The target is a sulfurtransferase from Gammaproteobacteria.

Target sequence: MLAELARDEDGFLINRNQWSEGVAEAMALEDGLTLTASHWDIIYFMQAYYDEFNHQPNARLFARAIKKKLGAEKGASIYLYKLFPDGPLKYANKYAGLPIPPSCI

Starting minibinder sequence: GSLSEFIRELERELYKKVERQIEEYREKYADNRDIREILDEYSQQLNSVKDLSPERKYKLLHFLSDLLEEEIEEVLAQ

In silico complex, binder last:
């Protein structure tokens, strides 16, 4: 599955049109992560944000925007790092099939 | 076109409004470090949106303006 997809050196999809929930789950499993409904809330949030604004936030704005759209608990650092231990902004974007955020380069 | 010029003008007016919003808070709350840090962040966000199309920029500026007001209100409520 993943071997047939064009990905950059960090494992991010190059062509978003190849993205699917199955691809996201495979990329997450490769990183040692099983995507739950809570993970999907954040992944879909990031896709909606990108679709609406054609923009990727930095980590601080990401958490504030989640707080506004999904509630204070889900925007809290401890909640987000529990879901994405290696960096919520970077990995939510990776599993969303979006480019690596500029603030994560 | 005439429509794209109109949207560009709306975006410019909103951008200026958000800049003034930040500047007014800097003056009013000059002695509040937490607010100064928030305002520095939103000034940086304003620079990050400069390359967006006018329509996308307009939408994001409204969103950022709302977030800024909420953050300031939260600090002041402490």
């Amino acid at each position: 599955m993943l071997a047939e997809l064009a990905r950059d050196e960090d494992g991010f999809l190059i062509n978003r049109n190849q993205w699917s929930e199955g691809v996201a789950e495979a990329m997450a499993l490769e990183d040692g992560l099983t995507l739950t409904a809570s993970h999907w809330d954040i992944i879909y949030f990031m896709q909606a944000y990108y679709d609406e604004f054609n923009h990727q936030p930095n980590a601080r704005l990401f958490a504030r925007a989640i707080k506004k759209k999904l509630g204070a608990e889900k925007g809290a650092s401890i909640y987000l790092y529990k879901l994405f231990p290696d960096g919520p902004l970077k990995y939510a974007n990776k599993y969303a099939g979006l480019p690596i955020p500029p603030s994560c380069i | 076109g005439s429509l794209s010029e109109f949207i560009r003008e709306l975006e410019r007016e909103l951008y200026k409004k958000v800049e003034r919003q930040i500047e007014e808070y800097r003056e009013k709350y000059a002695d509040n470090r937490d607010i100064r840090e928030i305002l520095d962040e939103y000034s940086q966000q304003l620079n990050s949106v400069k390359d967006l199309s006018p329509e996308r920029k307009y939408k994001l500026l409204h969103f950022l303006s709302d977030l800024l007001e909420e953050e300031i209100e939260e600090v002041l409520a402490q």

Every structure and binding outcome described here is computed, not measured.

How does L3A+Q45E+E70D look for binding? Poor: predicted binding deteriorates, so the starting design remains the template, the best design so far and the one each candidate builds on. Binder Glu45 keeps the old glutamine's contacts with target Asn58 and Leu61 and adds a hydrogen bond to His55. Binder Asp70 still forms a salt bridge with target Lys68, and position 3 makes no lasting contact. These contacts do not explain the loss.

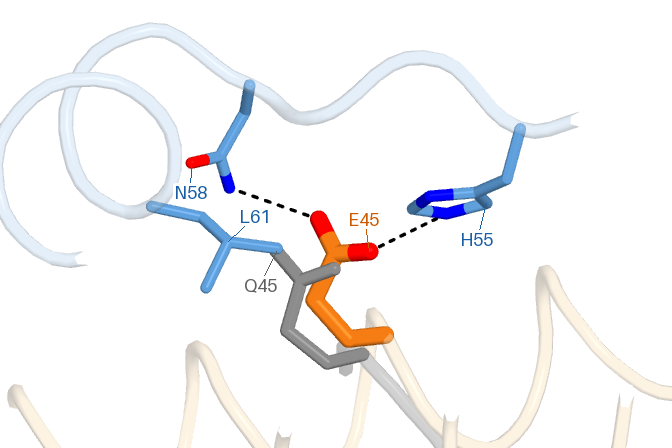
Q45E beside target His55, Asn58 and Leu61, with the old side chain gray, the new one orange and target residues blue. Only one of the repeated predictions is pictured each time, with dashes for its possible hydrogen bonds; the text goes by what most predictions agree on, which may be fewer bonds.

Is L52F+E71Q+E74T beneficial, detrimental or neutral? Strongly detrimental in the prediction, which finds no reliable placement for the binder. In the template, Glu71 forms salt bridges with target Arg60 and Arg64, and Glu74 with Arg64 and Lys67. Removing both negative charges plausibly unmoors the binder, though a bulkier residue at loop position 52, near target Phe53, Asn54 and His55, may contribute.

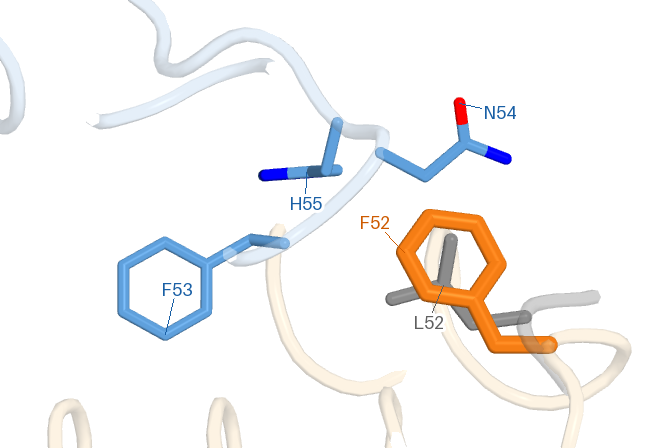
L52F near target Phe53, Asn54 and His55.

What would you expect from E41D+Q45I+E70L? Expect roughly unchanged binding, and no new template. Binder Asp41 gains a salt bridge with target Arg60, while Ile45 gives up glutamine's hydrogen bond to target Asn58 and simply rests against Asn58 and Leu61. Binder Leu70 loses the salt bridge to target Lys68. Gains and losses may cancel, or each may be small.

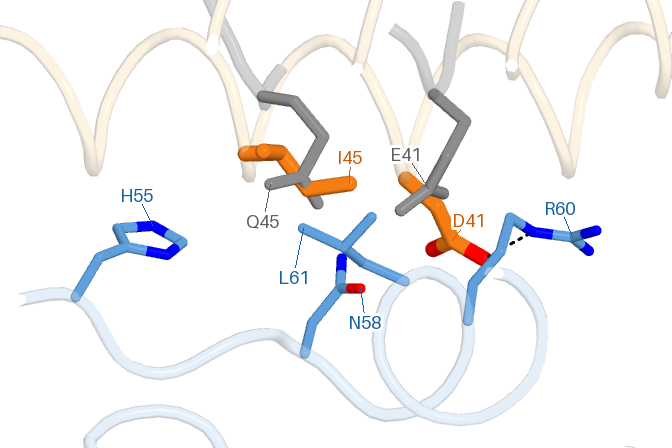
E41D and Q45I with target His55, Asn58, Arg60 and Leu61.

What is the likely effect of Q45A+R56H+D66E? A large predicted gain in binding, making this candidate the template. Binder His56, in the third helix, lies against target Phe53 and Asn54, without arginine's hydrogen bonds to the backbone of Asp51 and Glu52. Binder Ala45 drops the contacts with target Asn58 and Leu61, and Glu66 only grazes target Lys68. Less flexible side chains at 45 and 56 may cost less to hold in place, but the contacts offer no clear explanation and no single swap can be credited.

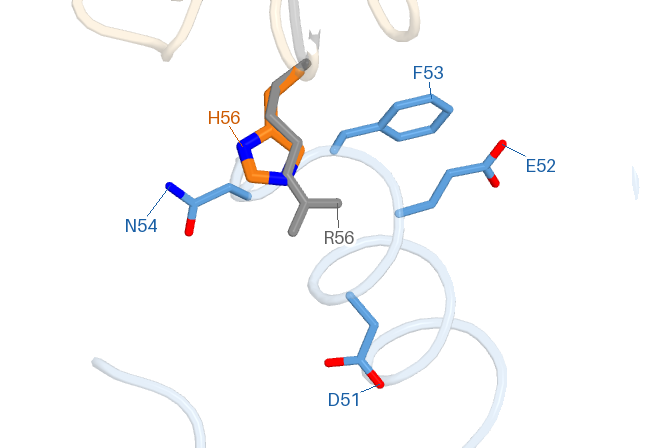
R56H beside target Asp51, Glu52, Phe53 and Asn54.

For binding, is I38L+A45H+F63M an upgrade or a downgrade? A steep predicted downgrade. The template's Phe63 nestles among target Phe53, Ala65, Lys68 and Lys69; methionine reaches Tyr49 but loses both lysines. A broad, flat ring probably covers this patch of aromatic and aliphatic carbon better than a narrow chain does. Binder His45 also adds bulk against target Leu61, while Leu38 stays at the fringe of target Arg60.

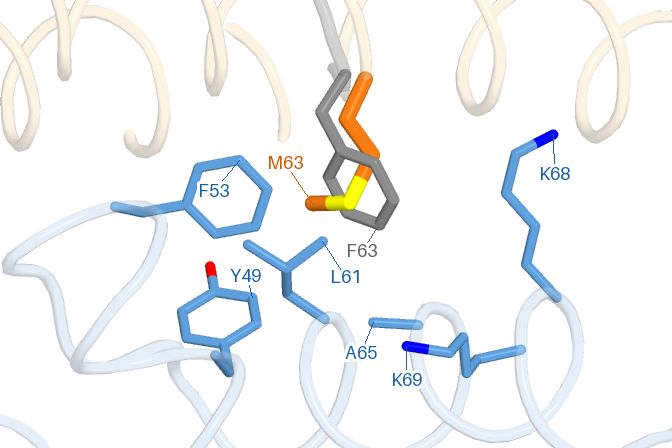
F63M among target Tyr49, Phe53, Leu61, Ala65, Lys68 and Lys69.

Should L52S+H56R+E74R leave binding intact, or change it? It is predicted to change it, much for the worse. Binder Arg74 puts positive charge beside target Arg64 and Lys67, replacing attraction with likely repulsion, and binder Glu71 loses its bridge to target Arg60. Binder Ser52 gives up leucine's snug contact with target Asn54 and His55. Binder Arg56 regains a hydrogen bond to the target's Asp51 backbone but leaves Phe53.

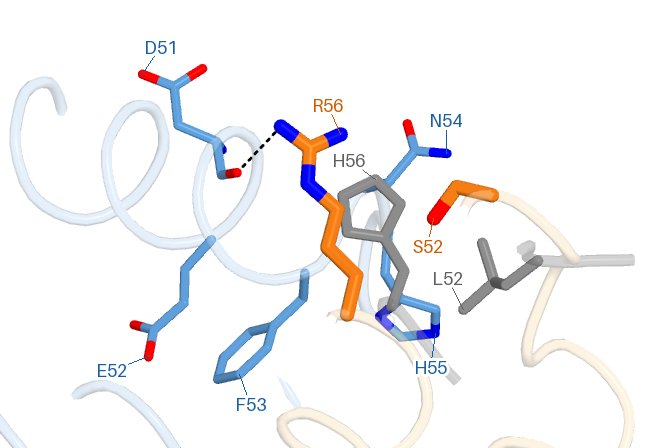
H56R and L52S along target Asp51, Glu52, Phe53, Asn54 and His55.

How does E41Y+K59S+E74L look for binding? Very poor: modelled binding falls sharply. Binder Tyr41 still meets target Asn58 and Arg60, and Ser59 still touches target Phe53. The conspicuous change is at binder position 74, where leucine cannot pair with target Arg64 or Lys67. No positive charge is introduced this time, which suggests that merely losing those salt bridges is costly, although the other swaps may share the blame.

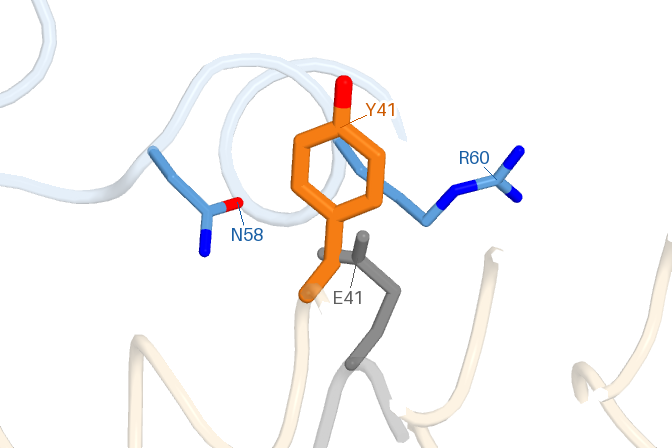
E41Y next to target Asn58 and Arg60.

Which label fits E41D+V49A+S65E: beneficial, detrimental or neutral? Beneficial by prediction, and this candidate becomes the template. The shorter Asp41, in the binder's second helix, forms a salt bridge with target Arg60 and a backbone hydrogen bond with Asn58. Binder Ile38 and Tyr42 now lean on Arg60, and Gln44 hydrogen-bonds to Asn58. Positions 49 and 65 make no lasting target contact, so Asp41 is the likeliest contributor. It gives these same contacts in E41D+Q45I+E70L without a net gain, however, so its surroundings seem to matter.

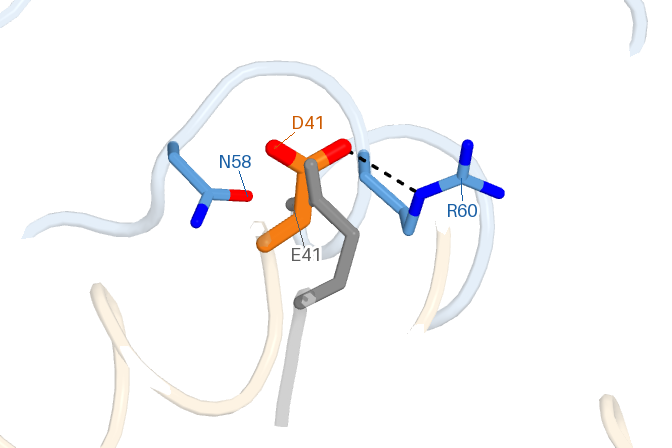
E41D next to target Asn58 and Arg60.

What would you expect if D41Q+E71V+E74Y were applied? Expect much weaker binding, with no dependable docked arrangement. The swaps remove the binder carboxylates that pair with target Arg60, Arg64 and Lys67. Glutamine and tyrosine can hydrogen-bond, but neither they nor valine can balance a positive charge. As before, losing Glu71 and Glu74 together accompanies the failure to dock, suggesting that this charged patch anchors the binder.

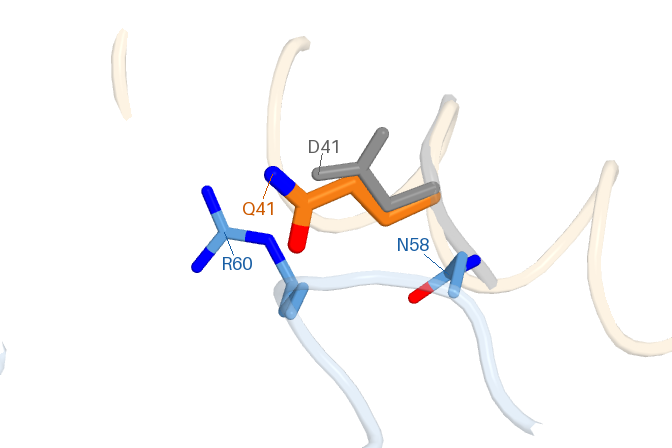
D41Q near target Asn58 and Arg60, with the candidate laid onto the template's pose.

What is the likely effect of L52A+L60Y+E70A? Likely no real change in binding, so the template stays. Binder Tyr60 keeps leucine's contacts with target Phe53 and His55 and adds a hydrogen bond to Tyr49. Against that, binder Ala52 loses target Asn54, Ala70 loses the bridge to target Lys68, and binder Phe63 slips off Lys68 and Lys69. Position 60 evidently has room for a ring, though any benefit may be offset.

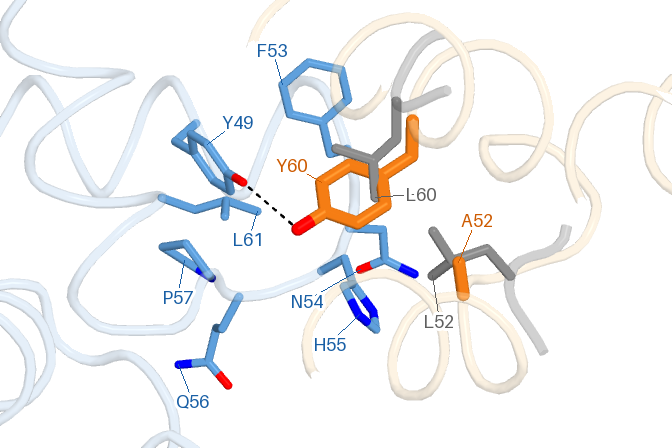
L60Y and L52A with target Tyr49, Phe53, Asn54, His55 and Leu61.

Is D34K+Q44A+E70D an upgrade or a downgrade? Neither; computed binding moves sideways. Binder position 34 makes no lasting target contact with either charge. Binder Ala44 cannot keep the hydrogen bond to target Asn58, which appears dispensable, and Asp70 preserves the bridge to target Lys68. Since E70D is tolerated here, it seems less likely to explain the loss with L3A+Q45E+E70D.

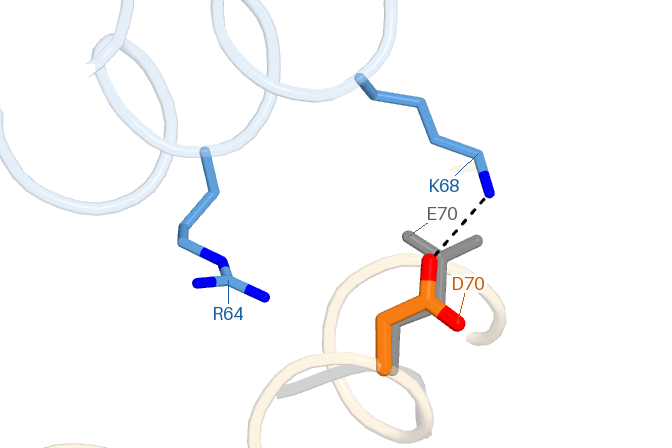
E70D beside target Arg64 and Lys68.

Should D41E+K59R+L67V leave binding intact, or change it? Expect a change for the worse. Binder Glu41 loses aspartate's salt bridge to target Arg60, and binder Tyr42 also lets go of that arginine. The template's Leu67 spans target Arg64, Ala65 and Lys68, whereas the shorter valine reaches only Lys68. Binder Arg59 adds a hydrogen bond to the target's Glu52 backbone, apparently too little to compensate.

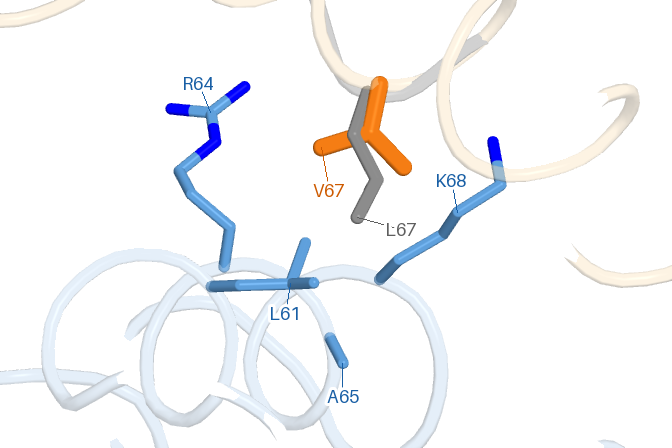
L67V with target Leu61, Arg64, Ala65 and Lys68.

How does E37Q+S43A+A45G look for binding? Unremarkable, with predicted binding about level and the template retained. Binder position 37 only skims target Arg60 before and after, and position 43 has no lasting target contact. Gly45 loses the contact that alanine makes with target Leu61 in this template, suggesting that the methyl group contributes little.

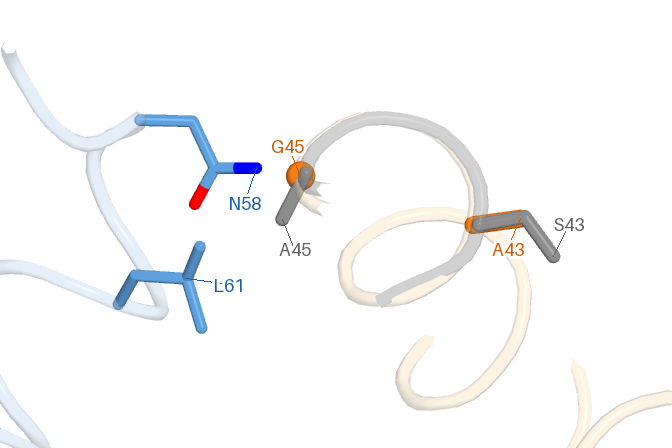
A45G and S43A, shown with target Asn58 and Leu61.

Would you label D41E+H56F+K59Y beneficial, detrimental or neutral? Highly detrimental to predicted binding. Binder Phe56 keeps histidine's contacts with target Phe53 and Asn54 and adds Glu52, while Tyr59, like lysine, lies against Phe53. The visible damage is around target Arg60: Glu41 again lacks the salt bridge, and binder Ile38, Tyr42 and Glu71 no longer press against it. That loosening may matter, though the new rings cannot be ruled out as a cause.

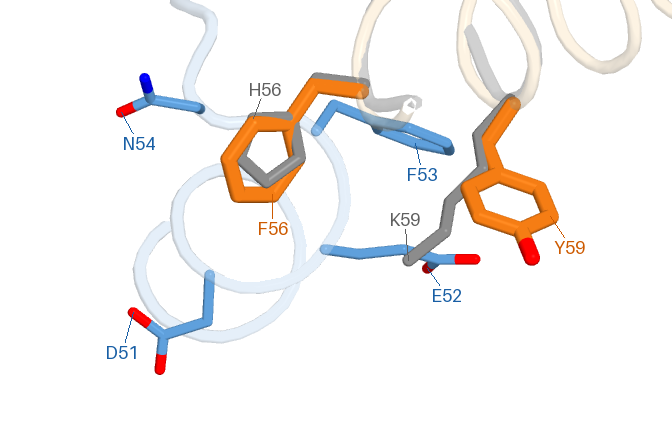
H56F and K59Y beside target Asp51, Glu52, Phe53 and Asn54.

What would you expect from E37K+H56Y+L64S? Expect much the same binding, leaving the template in place. Binder Tyr56 touches target Glu52, Phe53 and Asn54, just as phenylalanine does, so a larger ring is not harmful in itself. Binder Ser64 largely gives up leucine's contact with target Leu61, and Lys37 remains at the edge of target Arg60, with no evident net cost.

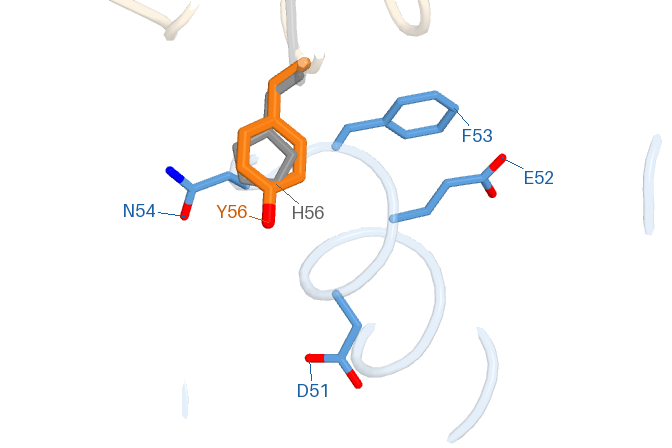
H56Y beside target Asp51, Glu52, Phe53 and Asn54.

What is the likely effect of I38D+L52M+H56W? Likely a heavy loss in binding. Binder Trp56 keeps the contacts with target Phe53 and Asn54, while Met52 holds His55 but loses Asn54. Binder Asp38 trades isoleucine's nonpolar contact with target Arg60 for a salt bridge, and Glu37 gains one too, yet binder Tyr42 and Glu71 no longer lie snugly against that arginine. Extra charge may be a poor substitute for close fit, though tryptophan or methionine could also be responsible.

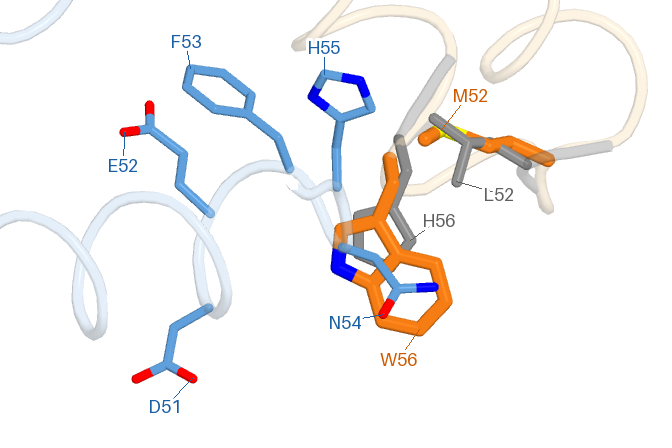
H56W and L52M along target Asp51, Glu52, Phe53, Asn54 and His55.

The best design overall carries Q45A+R56H+D66E and E41D+V49A+S65E. It has a confidently modelled interface and is predicted to bind far better than the starting design.

Final sequence: GSLSEFIRELERELYKKVERQIEEYREKYADNRDIREILDDYSQALNSAKDLSPEHKYKLLHFLEELLEEEIEEVLAQ

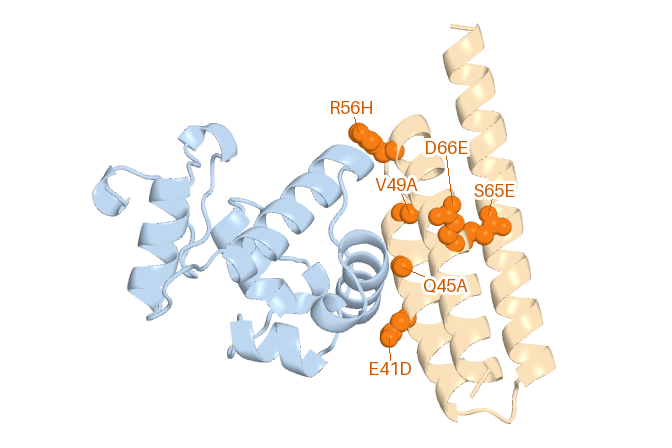
The final complex, with the target pale blue, the binder pale orange and side chains that differ from the start as orange spheres.

The predictions favor a binder that meets the target's Arg60, Arg64 and Lys67 with carboxylates: aspartate at binder position 41 and glutamates at 71 and 74. Every candidate that loses Glu74 fares far worse, though always with other swaps present. Binder Ile38 and Tyr42 complete the fit around target Arg60. The bridge from binder Glu70 to target Lys68 looks more expendable.

They also favor nonpolar cover beside those charges: binder Phe63 over target Tyr49, Phe53, Ala65, Lys68 and Lys69, Leu67 along Arg64, Ala65 and Lys68, and leucine or tyrosine at 60 against Phe53 and His55. Histidine or tyrosine suits binder position 56, and a small residue suffices at 45. Leu52 and Lys59 are the safest choices at their positions, although alanine is tolerated at 52. The changes to avoid are neutralizing or reversing the charges at 71 and 74, replacing Asp41, trimming 63 or 67, and adding polar contacts at the expense of a close fit.